# Mutating a minibinder against a Hint domain protein

The target is a Hedgehog/Intein (Hint) domain-containing protein from Paracoccaceae.

Target sequence: MDIQSILEQVGTAPKAPTPSEDVSEEINWTLPGFGPMTRISTSFGDVHAQVLRERDMVRTASGNLKPVLWVDRVKLDQGFMRKAPNATAILIRAGALGNGLPKADVIVSPEQEISFGRQGLTSDFHKAKSLLGRPGVVRKPEEIMTYTRFHCGEPVSVKVEGIWARVSR

Starting binder, 87 residues: RYRVRAIDDLDGDRRTITLLLEREDEDGDLVPLGHTEHEAPRDIDMDVTLPVYDDDYEPIDAYEYTLDPDDEGDLDEFVRLVNEALQ

In silico complex, binder last:
Amino acid sequence: MDIQSILEQVGTAPKAPTPSEDVSEEINWTLPGFGPMTRISTSFGDVHAQVLRERDMVRTASGNLKPVLWVDRVKLDQGFMRKAPNATAILIRAGALGNGLPKADVIVSPEQEISFGRQGLTSDFHKAKSLLGRPGVVRKPEEIMTYTRFHCGEPVSVKVEGIWARVSR
Amino acid sequence: RYRVRAIDDLDGDRRTITLLLEREDEDGDLVPLGHTEHEAPRDIDMDVTLPVYDDDYEPIDAYEYTLDPDDEGDLDEFVRLVNEALQ
């Protein structure tokens, strides 16, 4: 099908495609997310992100359970990660953040905001990549990585192995 | 085989548009080939660009569009048109 023909039929269509004359060498990954085996605290106990689903009730910093309203999973293959090296997951080993936290290894997108303060306050959040350099916080290359993203309809801090992870729309 | 989808996020006075170009892998799963993010104040026109890549992750094309904050449906229409074009 001819792209130009389709665009002209709509009348308010986007600009015609441009030739590939100015394309970046690297893709800059910007999405948060949880690795498949990272456990989210729910009313059923801790569940792996790969099996988290709509209507599951997650534990939040407010002390309330909140329903998961939306879940998305993005599967990154090795070819994509070579073009987007900043998409490589961050492994936070058990205990790496002090005070015995996280309680078990946590694998997240480098863009995932986490807090290891007791209260889960929004001012205490760091992107996981900003914690590189600390002992026990490293890149974890994988041939395949699936990030689970979810939200509860509003910004909340959810409990993940004793630390807080921010999720929002 | 190819799909574009958008994530439209309003956080206070800022609008962030994330565009994903995806393809079907050997297992039938959709995987990213391309990813862009654009951010602007919520009341300002926003220029978005979506590079198109082939299966070897080589750039082959690009789509450009200017989102009007007063047109609530223009992002969805842009995505729809690009998806039709990618068929």

The site includes the target's extended stretch from Pro17 to Leu31, a strand bearing Asp72, Lys75 and Asp77, and a nonpolar patch of Val74, Leu76 and Phe80. The binder meets it mainly through its strands. All structures and changes in binding described here are predictions, not measurements.

Each mutant is made from, and compared with, the best design so far, called the parent. Below, residues belong to the binder unless assigned to the target.

1. Glycine is put in place of Asp61, a fifth-strand residue that grazes target Pro17 and Pro19. In the model, the mutation appears to boost binding, and this mutant becomes the parent. Gly61 also brushes target Thr18, Ser20 and Val23, while Asp9 gains contact with target Arg169 and Leu20 leaves target Leu31. Removing a charged side chain may let the strand settle closer.

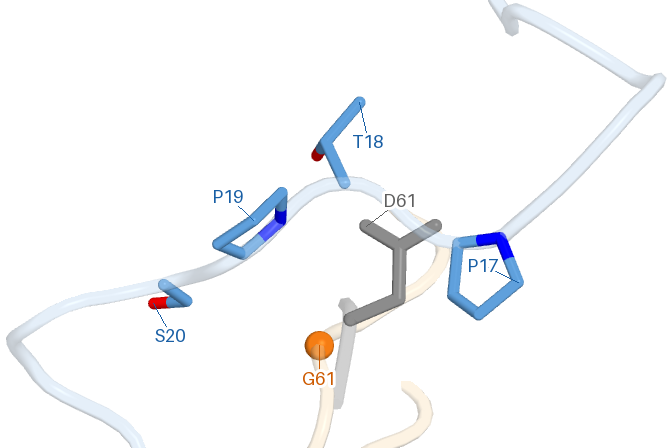
Glycine (new, orange) in place of Asp61 (old, gray), with target Pro17, Thr18, Pro19 and Ser20 in blue. Dashes in these pictures mark polar contacts in a single prediction; the description keeps to bonds found in a majority of the models.

2. Phenylalanine takes the place of Pro51, which lightly touches target Val23 from the fourth strand. With this mutation, predicted binding is greatly reduced. No reliable pose emerges, so the cause is uncertain: the ring may not fit, or the strand may need proline's rigidity.

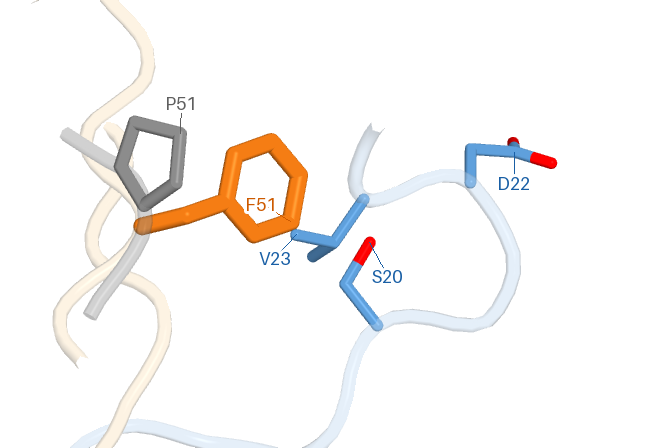
Phenylalanine in place of Pro51, overlaid on the parent's pose near target Ser20, Asp22 and Val23.

3. Asparagine stands in place of His35, a third-strand residue that rests against target Trp29 and Leu31 and hydrogen-bonds to the side chain and backbone of target Thr30. This form is predicted to perform far worse than the parent. It cannot be placed with confidence. Asparagine can make hydrogen bonds, but probably lacks the reach and packing surface of the ring.

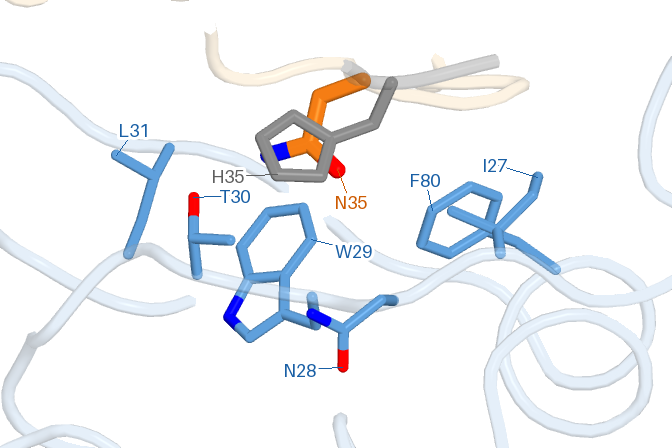
Asparagine in place of His35, overlaid on the parent's pose near target Trp29, Thr30 and Leu31.

4. Phenylalanine is put in place of Tyr53, which lies against target Val23 and Ile27 from the fourth strand and hydrogen-bonds to the backbone of target Ser24. The computed verdict is much worsened binding. No dependable pose is found. Since only the hydroxyl is removed, its hydrogen bond probably helps hold this target loop.

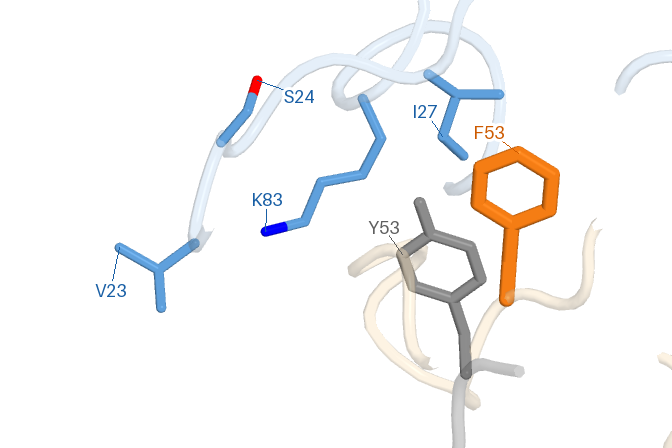
Phenylalanine in place of Tyr53, with target Val23, Ser24 and Ile27.

5. Phenylalanine takes the place of Pro32, the third-strand residue covering target Val74, Leu76 and Phe80. The mutation appears neutral in the model, and the parent stays. Phe32 keeps those contacts, reaches target Trp29 and forms a backbone hydrogen bond with target Lys75. However, the pose shifts and Asp27 loses its salt bridge to that lysine, so gains and losses may cancel.

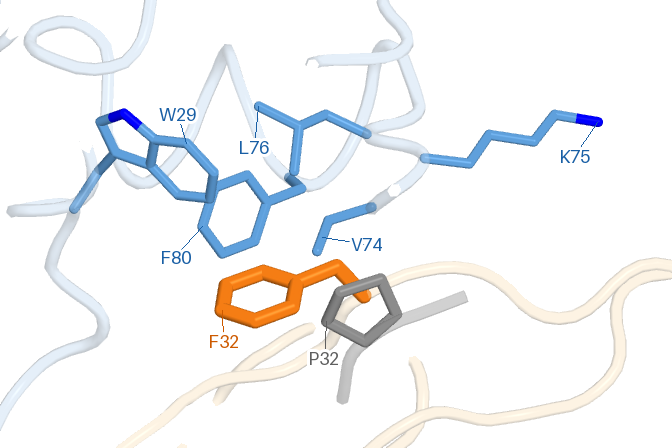
Phenylalanine in place of Pro32, with target Trp29, Val74, Lys75, Leu76 and Phe80.

6. Glutamate stands in place of Pro32, over the same nonpolar patch. With this mutation, binding is expected to fall sharply. The model finds no convincing pose, plausibly because burying a carboxylate among nonpolar side chains is costly.

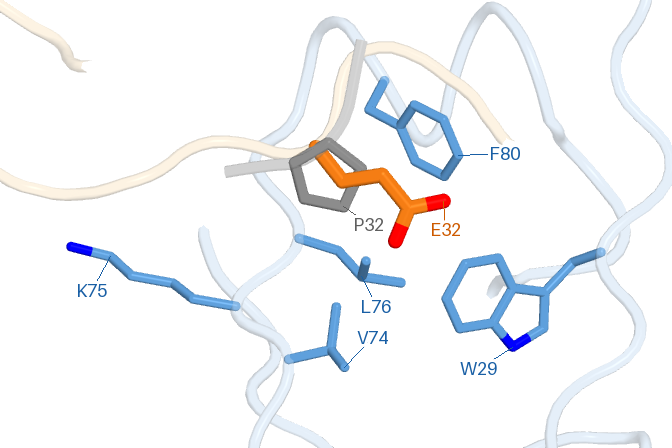
Glutamate in place of Pro32, overlaid on the parent's pose near target Val74, Leu76 and Phe80.

7. Serine is put in place of His35, which contacts target Trp29, Thr30 and Leu31. The serine form is predicted to perform far worse than the parent. Ser35 keeps the hydrogen bonds to target Thr30 but loses the packing on either side, suggesting that polar contacts alone cannot replace the ring.

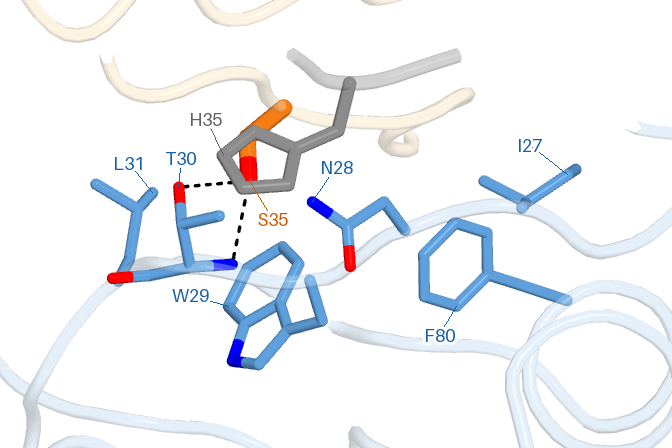
Serine in place of His35, with target Asn28, Trp29, Thr30 and Leu31.

8. Histidine takes the place of Asp9, which leans on target Arg169 from the first strand. The computed verdict is steady binding, and the parent is retained. His9 instead hydrogen-bonds to that arginine's backbone, apparently an even trade.

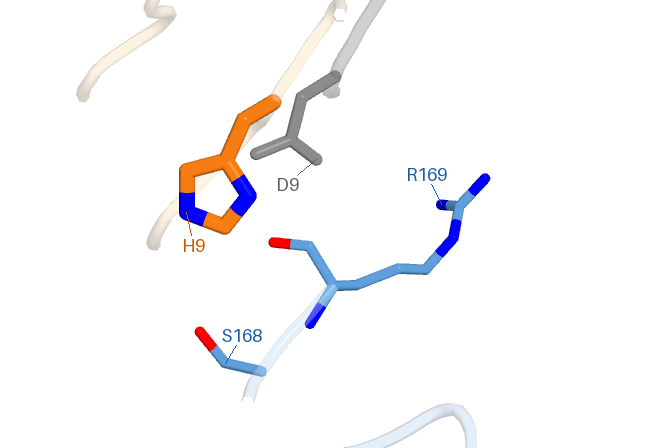
Histidine in place of Asp9, with target Ser168 and Arg169.

9. Arginine stands in place of Tyr63, a fifth-strand residue packed against target Ala16 and Pro17. In the model, this appears to compromise binding severely. No trustworthy pose remains. Aromatic rings stack well on proline, and a flexible, charged chain is probably a poor substitute.

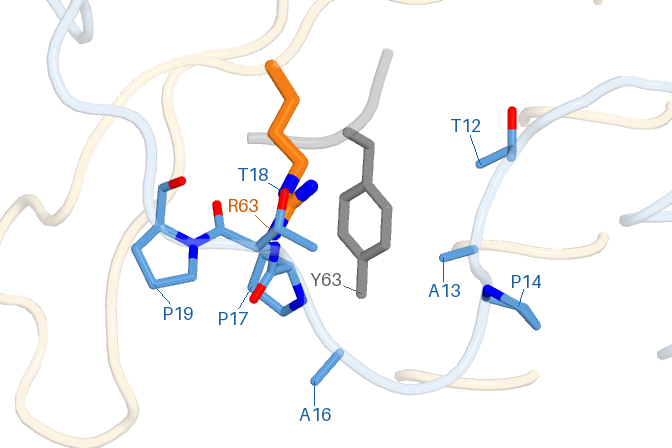
Arginine in place of Tyr63, overlaid on the parent's pose near target Ala16, Pro17 and Pro19.

10. Valine is put in place of Pro32, which sits on target Val74, Leu76 and Phe80. With this mutation, predicted binding is enhanced, and the mutant becomes the parent. In a shifted pose, Val32 contacts target Leu76 and Phe80 and pairs with the backbone of target Lys75; Ile7 meets target Trp70, and Tyr65 meets target Pro17. Phenylalanine also supplies the backbone NH that proline lacks, so valine's advantage probably involves its compact, strand-favoring shape.

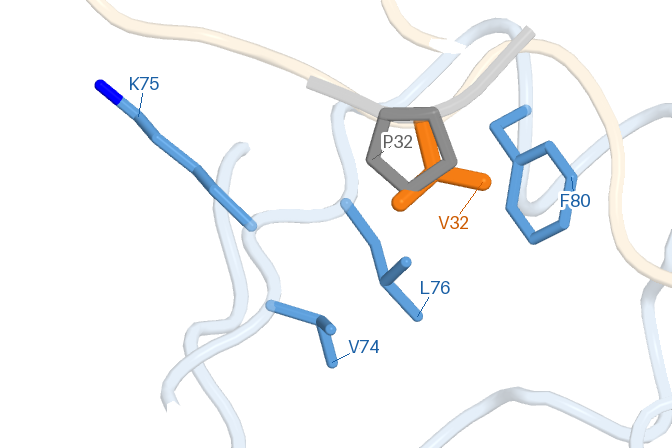
Valine in place of Pro32, with target Val74, Lys75, Leu76 and Phe80.

11. Arginine takes the place of Glu64, a fifth-strand residue that touches target Ser20 and pairs with the backbone of target Thr18. This form is predicted to perform on a par with the parent and is not kept. Arg64 adds hydrogen bonds to target Ser20 and the backbone of target Asp22, which may only repay the cost of immobilizing a long side chain.

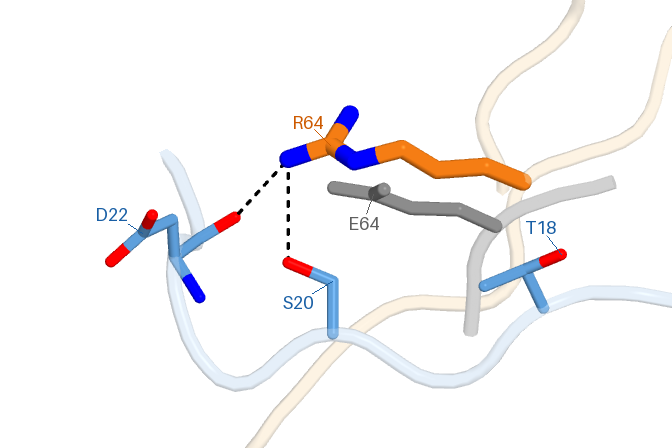
Arginine in place of Glu64, with target Thr18, Ser20 and Asp22.

12. This mutant has asparagine in place of Thr36, glutamine in place of Glu37 and threonine in place of Glu64. In the third strand, Thr36 has no lasting target contact and Glu37 hydrogen-bonds to target Thr30; Glu64 meets target Thr18 and Ser20. The computed verdict is improved binding, and all three mutations enter the parent. Asn36 makes no steady contact, Gln37 keeps glutamate's contacts, and Thr64 keeps only the backbone pairing. His35 regains a hydrogen bond to the backbone of target Thr30 but loses one to target Asn28. Threonine may stabilize its strand, although no single mutation can be credited.

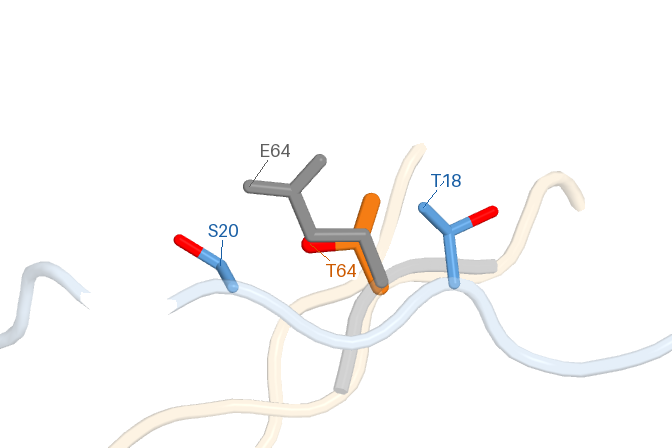
Threonine in place of Glu64, with target Thr18 and Ser20.

13. This mutant has lysine in place of Val31, glycine in place of Val32 and aspartate in place of Thr64. Val31 lies against target Lys75, Val32 covers target Leu76 and Phe80, and Thr64 pairs with target Thr18. In the model, the combination appears to compromise binding badly. The pose shifts, and Lys31 forms a salt bridge with target Asp77 as Arg23 loses its own. Gly32 gives up the nonpolar packing and Asp64 the backbone pairing. Either loss could matter, but their effects cannot be separated.

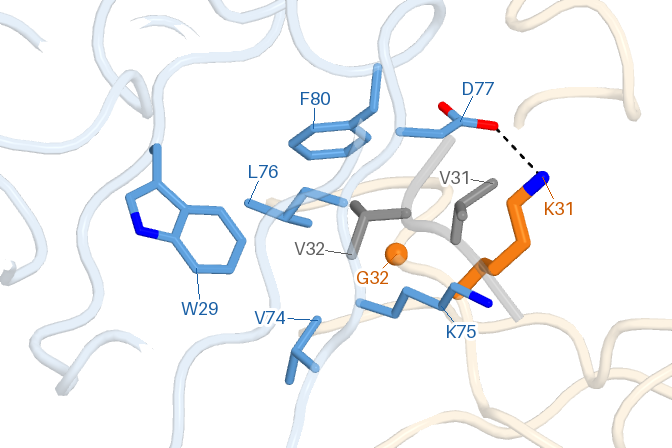
Glycine in place of Val32 and lysine in place of Val31, with target Lys75, Leu76, Asp77 and Phe80.

14. Glutamate stands in place of Leu30, a third-strand residue that only skims target Lys75. With this mutation, predicted binding is reduced. Glu30 forms no salt bridge with that lysine, and Tyr53 loses contact with target Val23. The local contacts do not explain the decline.

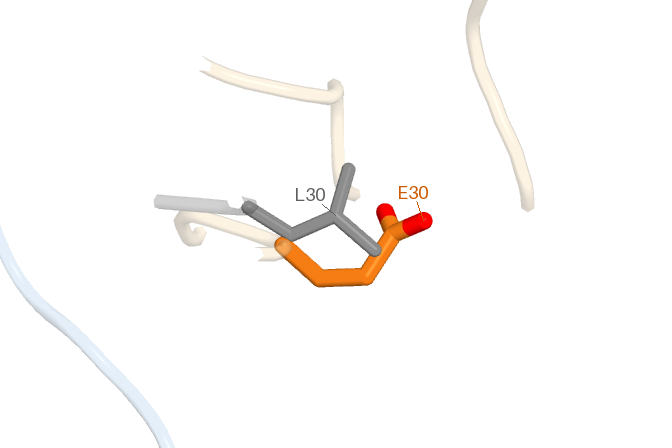
Glutamate in place of Leu30, with no target residue near enough to draw.

15. Glycine is put in place of Tyr57, a loop residue that nestles among target Ile27, Gly79, Phe80 and Lys83 and hydrogen-bonds to target Asp77. The glycine form is predicted to perform worse than the parent. Gly57 merely grazes target Lys83. The pose shifts, Glu58 loses its salt bridge to that lysine, and Ala62 unpairs from target Ser20. Tyrosine probably anchors this loop.

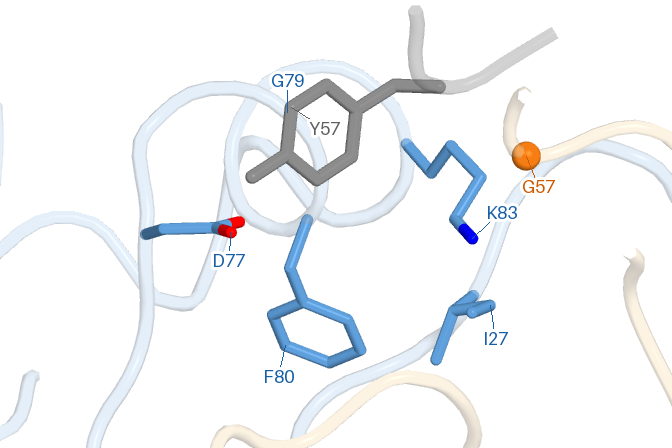
Glycine in place of Tyr57, with target Ile27, Asp77, Phe80 and Lys83.

16. This mutant has isoleucine in place of Leu10, phenylalanine in place of Tyr57 and asparagine in place of Asp68. Tyr57 makes the contacts just described, while Leu10 and Asp68 brush target Arg169 and Lys15, respectively. The computed verdict is worsened binding. Both light contacts disappear, and Phe57 keeps most of its packing but loses target Ile27 and the hydrogen bond to target Asp77. The missing hydroxyl is a plausible cause, though it is not tested alone.

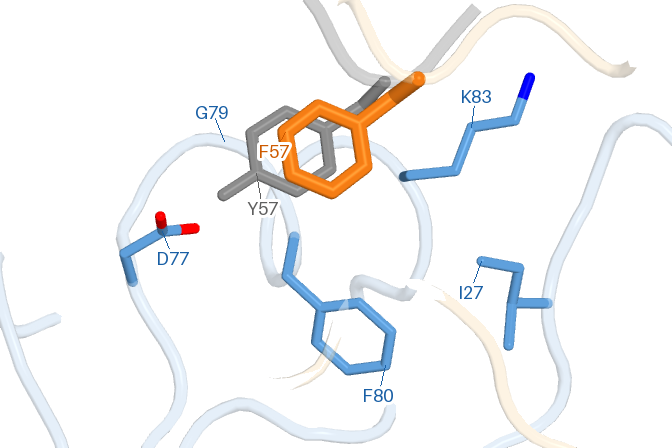
Phenylalanine in place of Tyr57, with target Ile27, Asp77, Phe80 and Lys83.

17. Leucine takes the place of Arg5, which forms a salt bridge from the first strand to target Asp72. In the model, this appears to weaken binding greatly. Leu5 scarcely reaches target Asp72 and Arg149, and the shifted pose brings Glu22 close to that aspartate. An attraction seems to give way to a repulsion.

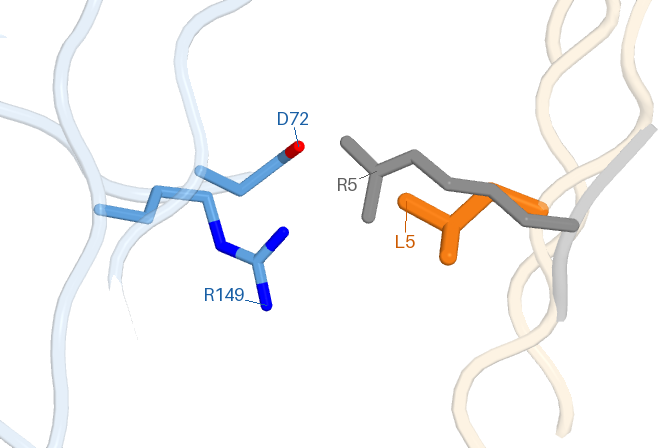
Leucine in place of Arg5, with the parent overlaid on the mutant's pose near target Asp72 and Arg149.

18. Tyrosine stands in place of Val32, which contacts target Leu76 and Phe80 and pairs with target Lys75. With this mutation, binding is expected to drop steeply. Tyr32 keeps these contacts and adds target Trp29 and Val74, but His35 loses its packing against that tryptophan and its bond to the backbone of target Thr30. Phenylalanine is tolerated here in an earlier, proline-bearing parent, so bulk alone may not be responsible; the hydroxyl or the loss of valine's fit may contribute.

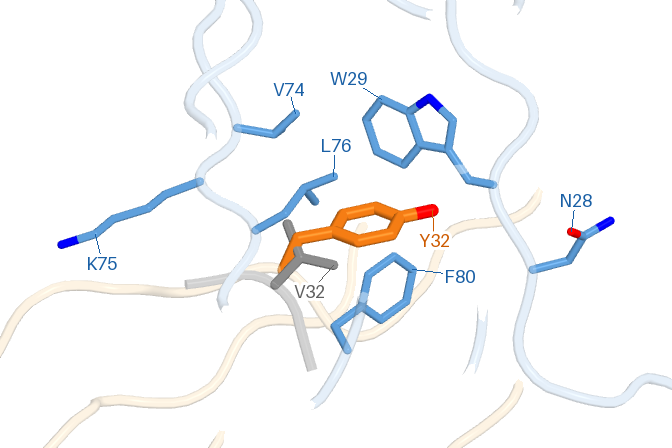
Tyrosine in place of Val32, with target Trp29, Val74, Leu76 and Phe80.

The best design is mutant 12, which is predicted to bind far better than the starting binder. It carries Val32, Asn36, Gln37, Gly61 and Thr64.

Final sequence: RYRVRAIDDLDGDRRTITLLLEREDEDGDLVVLGHNQHEAPRDIDMDVTLPVYDDDYEPIGAYTYTLDPDDEGDLDEFVRLVNEALQ

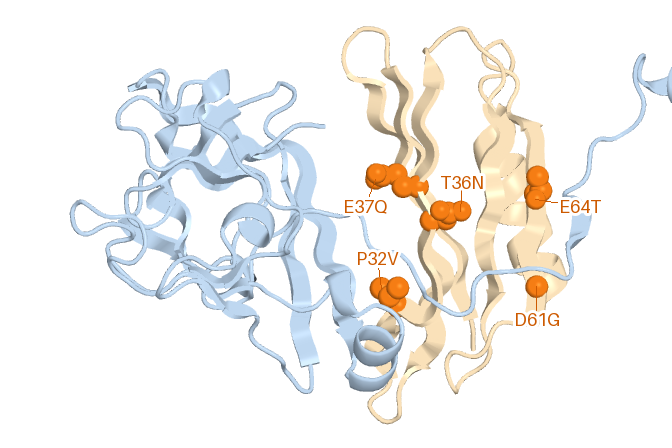
The final complex, with the target in pale blue, the binder in pale orange and the side chains that differ from the start as orange spheres.

The predictions favor a binder that pairs its backbone with two parts of the target: Val32 with target Lys75, and Ala62 and Thr64 with target Ser20 and Thr18. Position 32 does best with compact, nonpolar valine, and position 61 prefers glycine to aspartate. His35, Tyr53 and Tyr57 appear to anchor the interface by combining ring packing with hydrogen bonds, while Tyr63 supplies an aromatic face for target Pro17 and Arg5 a positive charge for target Asp72.

The predictions disfavor glutamate or tyrosine at position 32, glutamate at 30, phenylalanine at 51, and stripping the anchors of their rings, hydroxyls or charge. Positions 9 and 64 tolerate some variation, but extra hydrogen bonds there bring no predicted gain.